Student: The target is a short-chain dehydrogenase from Bacteroidota, possibly one domain of it: MKNIIVTGSSRGIGLAIAQAFLAKGYKVLGTSTSGTSMLNEANFECFPLRLNDPESVTTFCDAIKNYSIDGIINNAAILLEDWSRTEVDLQQLRQTFEVNVFGTIDLTEHLLPLLNTGSRIINLSSGWGTFSESGFNAMVPHYKMSKTVLNMYTKLLAKRLESRKIVVSAVNPGWVQTDMGGGGAPVKPQEVGKQIINLFEKNTKSGHLWYNGKISEW

The starting design is a 68-residue minibinder: SFPPKTPEQEEATRQNMLAFMLGEIRQFKEYFDDKEALARMVDYFLEVGKKVGFSDEQLQEIIDVYNA

Where does it sit?

Tutor: On a site made mostly of target loops, including Trp83 to Asp89, Ser134 to Met139, Trp175 and Pro186, with Tyr211 on a strand. All structures and binding effects here are computed, not measured. Edits are always to the binder, and each trial is compared with the parent sequence, the best design so far.

Student: Would you expect Gln27 to Leu with Phe32 to Tyr to help engagement?

Tutor: No, predicted engagement is about the same. Leu27 packs against target Tyr211, which Gln27 only grazed. Tyr32 keeps phenylalanine's contacts and adds a hydrogen bond to target Gln195. Binder Met17 loses target Met139, perhaps offsetting these gains. The parent sequence stays.

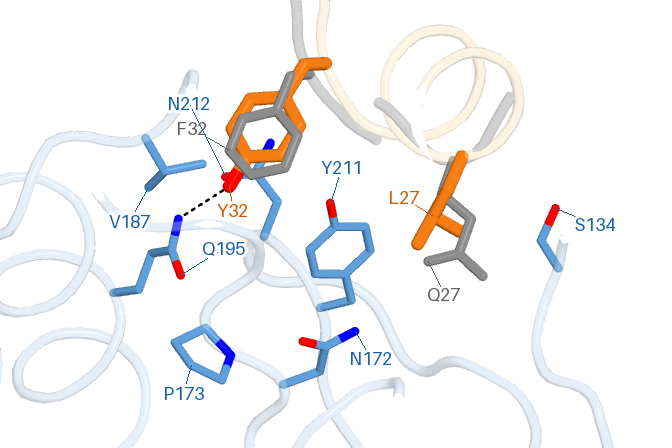
Phe32 to Tyr and Gln27 to Leu near target Gln195 and Tyr211, with old side chains gray, new ones orange and target residues blue. The close-ups each come from a single predicted structure, whose polar contacts are dashed; the description keeps to bonds found in a majority of the models.

Student: How would you classify Asn16 to Asp, Phe20 to Met and Phe32 to Tyr?

Tutor: Predicted binding increases, and all three carry forward. Tyr32's hydroxyl again reaches target Gln195. In the first helix, Asp16 keeps the hydrogen bond to target Ala138's backbone, while Met20 retains only Trp128 from phenylalanine's hydrophobic target patch. Binder Glu24 now hydrogen-bonds to Trp128, and binder Pro3 to target Arg85's backbone region. No edit can be credited alone.

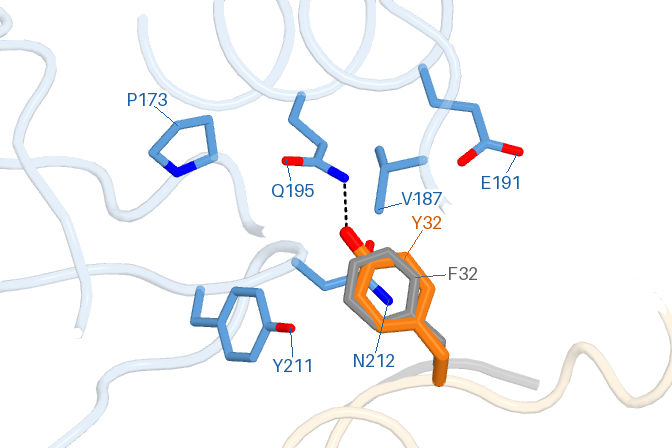
Phe32 to Tyr beside target Val187, Gln195, Tyr211 and Asn212.

Student: Do Phe2 to Met, Ala19 to Leu and Tyr44 to Arg tighten or loosen the modelled complex?

Tutor: They loosen it, so the parent sequence stays. Met2 keeps phenylalanine's partners, and Leu19 adds packing on target Gly135 and Asn137. In the second helix, Arg44 keeps target Trp175 but loses Gly183. A flat ring may suit that surface better, though the contacts leave the cause unclear.

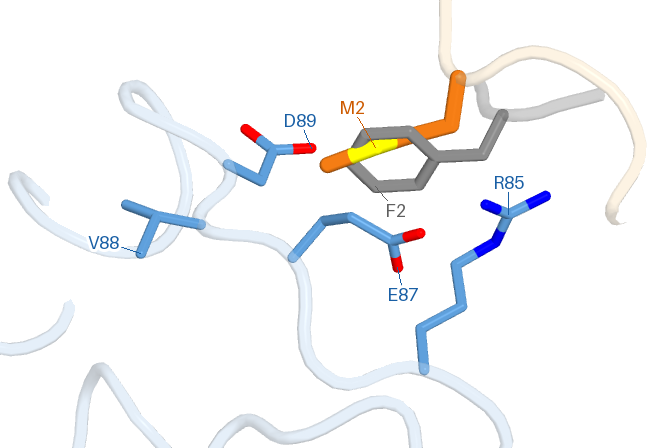
Phe2 to Met beside target Arg85, Glu87 and Asp89.

Student: Should Asp16 to Pro, Ala19 to Ile and Arg26 to Lys help?

Tutor: No, they are predicted to hinder engagement and are dropped. Pro16 loses target Asn137 and the hydrogen bond to Ala138, and proline may strain the helix. Ile19 meets target Gly135, while position 26 stays peripheral. The binder's N-terminal loop also sheds contacts.

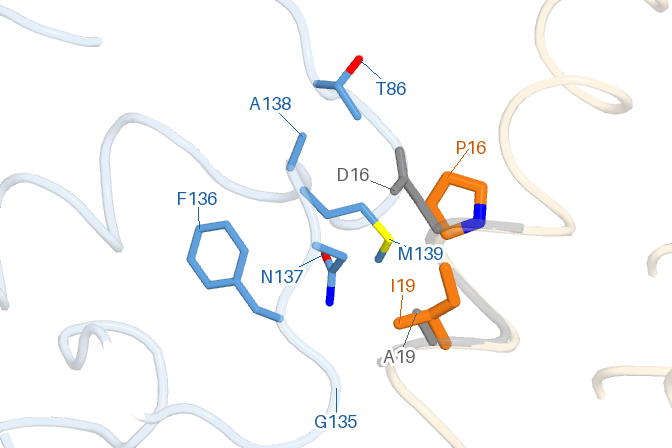
Asp16 to Pro and Ala19 to Ile near target Gly135, Asn137, Ala138 and Met139.

Student: What is the effect of Phe28 to Asn with Asp34 to Ser?

Tutor: Predicted binding falls sharply, with no reliable placement of the binder. Phe28 rested on target Pro186, whereas Asp34 had no lasting contact. Replacing a ring with a small polar group probably removes useful hydrophobic packing. Neither edit is kept.

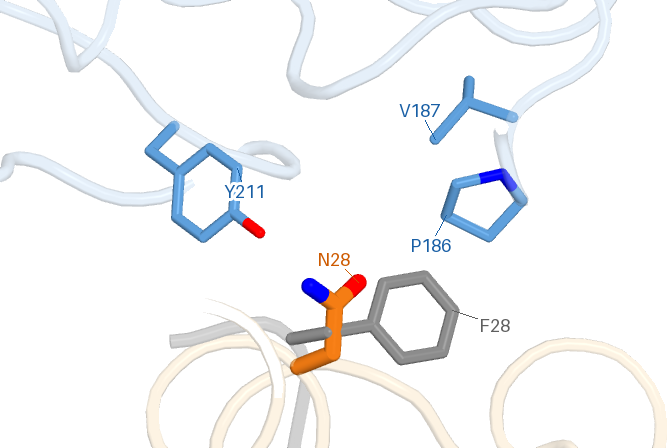
Phe28 to Asn near target Pro186, Val187 and Tyr211.

Student: Do Met20 to Phe and Tyr32 to His tighten or loosen things?

Tutor: They loosen the modelled complex and are discarded. Phe20 regains target Trp83, Met139 and Trp175, but binder Glu24 loses its bond to Trp128. His32 hydrogen-bonds to target Tyr211 and Asn212 yet gives up Val187 and Gln195, perhaps because it is shorter than tyrosine.

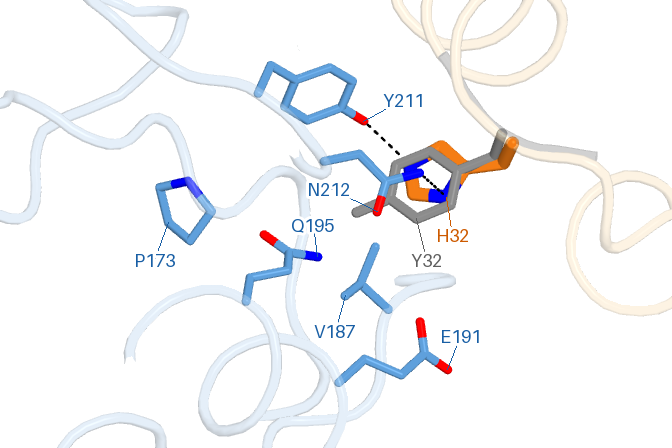
Tyr32 to His among target Val187, Gln195, Tyr211 and Asn212.

Student: Would you expect Lys5 to Leu, Thr13 to Val and Asp16 to Asn to help?

Tutor: Yes, they should help, and this becomes the parent sequence. Lys5 and Thr13 both hydrogen-bonded to target Ser84's backbone. Now Leu5 packs on target Arg85, and Val13 on Ser84 and Arg85. Asn16 recovers packing on target Ala138, and binder Met20 reaches target Trp83, Asn137 and Met139. The improved packing may outweigh the lost bonds.

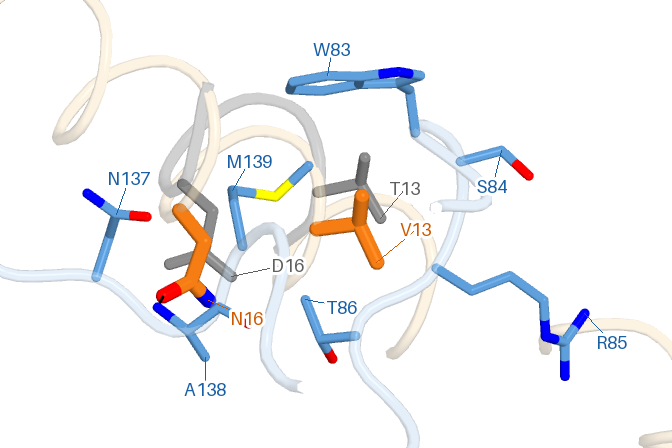
Asp16 to Asn and Thr13 to Val near target Ser84, Arg85, Ala138 and Met139.

Student: How would you classify Pro3 to Trp with Gly23 to Thr?

Tutor: As a large predicted decrease, so neither stays. Trp3 merely keeps the backbone bond to target Arg85. Thr23 adds packing on target Glu133 and bonds to the Ser134 and Gly135 backbone, which glycine only brushed. However, binder Glu24 loses its bond to Trp128, and binder Gln27 leaves Tyr211. The added bulk may displace the helix.

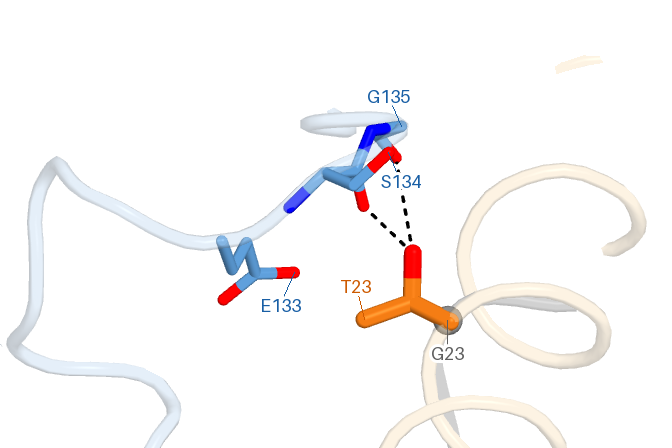
Gly23 to Thr beside target Glu133, Ser134 and Gly135.

Student: Do Phe2 to Met, Glu24 to Ile and Glu30 to Gln tighten or loosen the model?

Tutor: They loosen it greatly and are set aside. Met2 holds only target Arg85, whereas phenylalanine also covered Glu87 to Asp89. Ile24 cannot hydrogen-bond to target Trp128 as glutamate did, and finds no stable partner. Position 30 remains marginal, so the other two are likelier causes.

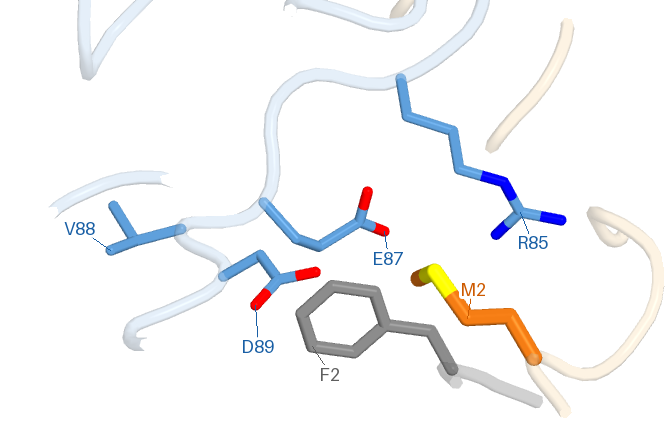
Phe2 to Met near target Arg85, Glu87, Val88 and Asp89.

Student: Should Leu5 to Phe with Arg40 to Tyr help?

Tutor: No, they should hinder engagement badly, so the parent sequence stands. Phe5 adds target Ser84, and Tyr40 packs on target Gly184, which arginine hardly reached. Yet binder Phe2, Asn16 and Met20 all lose some packing. The rings may shift the fit, but the contacts hardly explain so large a drop.

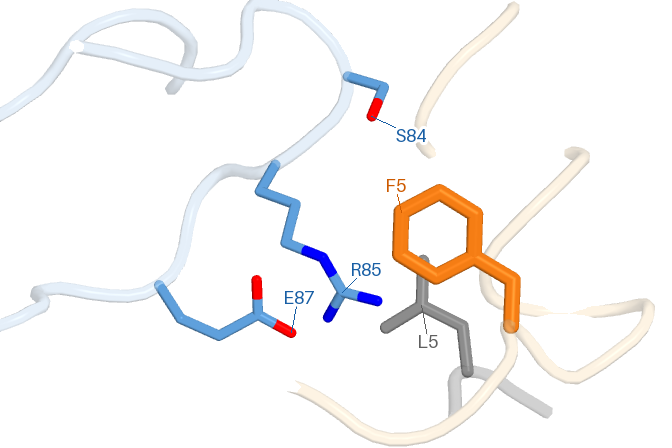
Leu5 to Phe beside target Ser84, Arg85 and Glu87.

Student: What is the effect of Ala19 to Gln with Tyr31 to Gly?

Tutor: Predicted binding increases, and both carry forward. Position 19 still only skims the target. Gly31 gives up tyrosine's packing on target Tyr211, Lys214 and Ser216 but keeps the backbone bond to Asn212. Binder Gln27 gains hydrogen bonds to target Asn172 and Tyr211, and binder Phe28 reaches Val187. Removing the ring may let the helix settle closer.

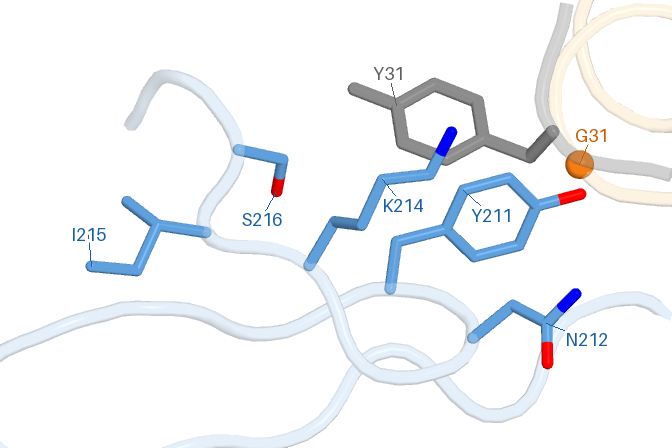
Tyr31 to Gly near target Tyr211, Asn212, Lys214 and Ser216.

Student: Do Gln19 to Ile, Ala37 to Gly and Tyr44 to Arg tighten or loosen the complex?

Tutor: The predicted complex is far looser, with no dependable pose, and they are dropped. Gln19 was peripheral, but Ala37 lay against target Pro186, and Tyr44 against Trp175, Gly183 and Gly184. Losing both methyl and ring could undermine the second helix's hold.

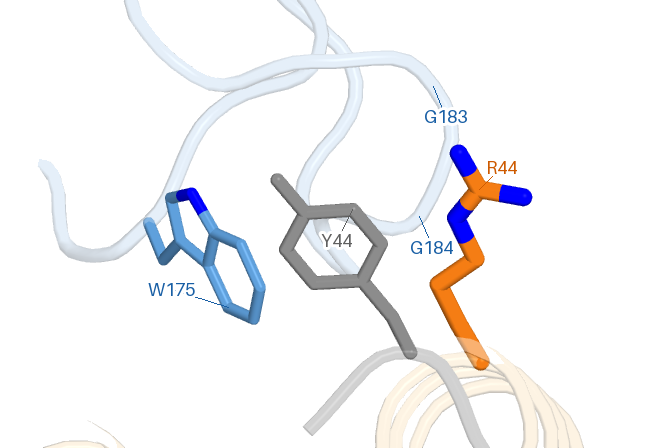
Tyr44 to Arg near target Trp175, Gly183 and Gly184.

Student: Would you expect Met20 to Arg with Arg26 to Gly to help?

Tutor: No, predicted engagement is much poorer and the pose uncertain, so neither is kept. Met20 sat among target Trp83, Trp128 and Met139, probably a poor place for a charge. Arg26 scarcely touched the target, though glycine could destabilize the helix.

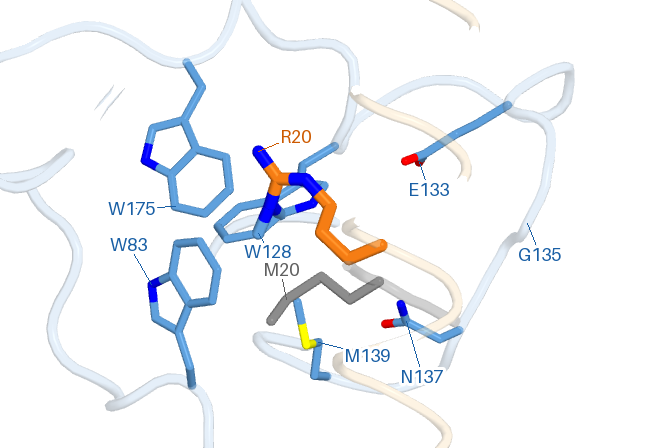
Met20 to Arg near target Trp83, Trp128 and Met139.

Student: How would you classify Gly31 to Ala, Tyr32 to Lys and Tyr44 to Met?

Tutor: As a steep predicted decrease, without a trustworthy pose. The parent sequence stays. Gly31 bonded to target Asn212 through its backbone, Tyr32 spanned Val187, Tyr211 and Gln195, and Tyr44 covered Trp175. Flexible chains may replace those rings poorly, though the edits cannot be separated.

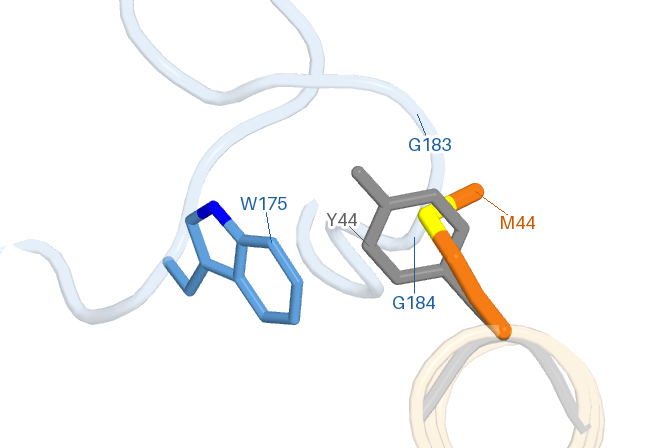
Tyr44 to Met near target Trp175, Gly183 and Gly184, with the variant laid onto the earlier pose.

Student: Do Glu24 to Lys and Phe45 to Tyr tighten or loosen the model?

Tutor: They loosen it substantially and are discarded. Lys24 still touches target Trp128 but cannot accept a hydrogen bond from its indole, and binder Gln27 loses its bond to target Asn172. Tyr45 packs on target Trp175 as phenylalanine did, which points tentatively to position 24.

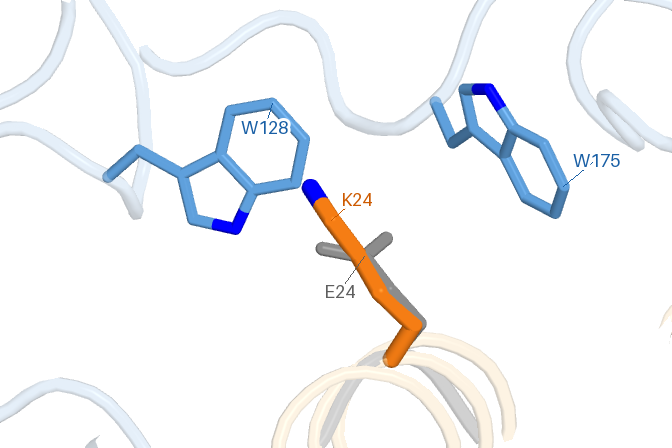
Glu24 to Lys beside target Trp128 and Trp175.

Student: Should Phe2 to Lys, Arg26 to Gln and Phe28 to Trp help?

Tutor: No, they should hinder engagement severely, and none stays. Lys2 forms a salt bridge with target Asp89 but loses packing there and on Glu87. Gln26 stays peripheral. Trp28 keeps target Pro186 and Val187, yet binder Ala37 and Tyr32 respectively lose them, suggesting crowding.

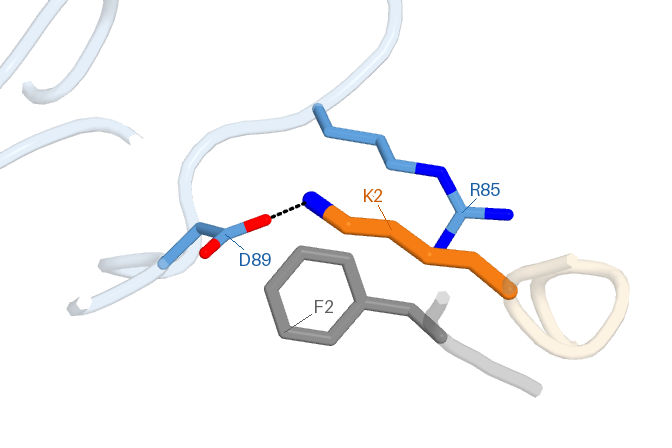
Phe2 to Lys near target Arg85 and Asp89, with the old binder laid onto the new pose.

Student: Which design comes out best overall?

Tutor: The parent sequence that gained Gln19 and Gly31, along with Leu5, Val13, Met20 and Tyr32. Its interface is confidently modelled, and its predicted binding is far better than the start's: SFPPLTPEQEEAVRQNMLQMMLGEIRQFKEGYDDKEALARMVDYFLEVGKKVGFSDEQLQEIIDVYNA

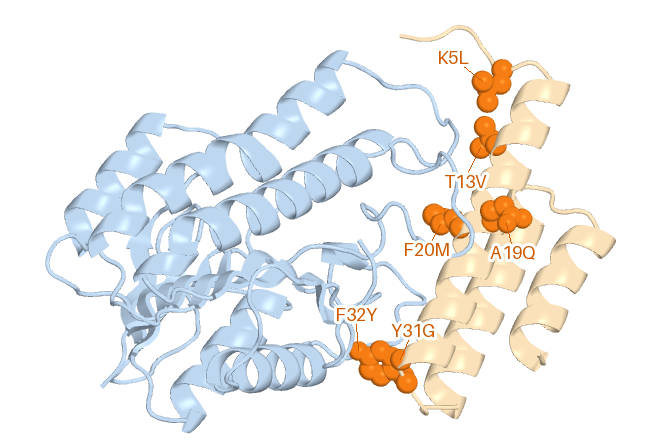
The final complex, with target pale blue, binder pale orange and side chains differing from the start as orange spheres.

Student: What does this target want from a binder?

Tutor: The predictions favor nonpolar packing across its loops: binder Phe2, Leu5 and Val13 along target Ser84 to Asp89, Met20 among Trp83, Trp128 and Met139, Phe28 and Ala37 on Pro186, and Met41, Tyr44 and Phe45 on Trp175. They also favor well-placed hydrogen bonds, from binder Asn16 to target Ala138, Glu24 to Trp128, Gln27 to Asn172 and Tyr32 to Gln195, with glycine at binder positions 23 and 31.

Since edits came in groups, each preference is an inference. Still, the predictions argue against proline at binder position 16, positive charge at 20 or 24, extra bulk at 5, 23 or 28, and giving up the rings at 2, 28, 32 or 44, even where a new contact appears.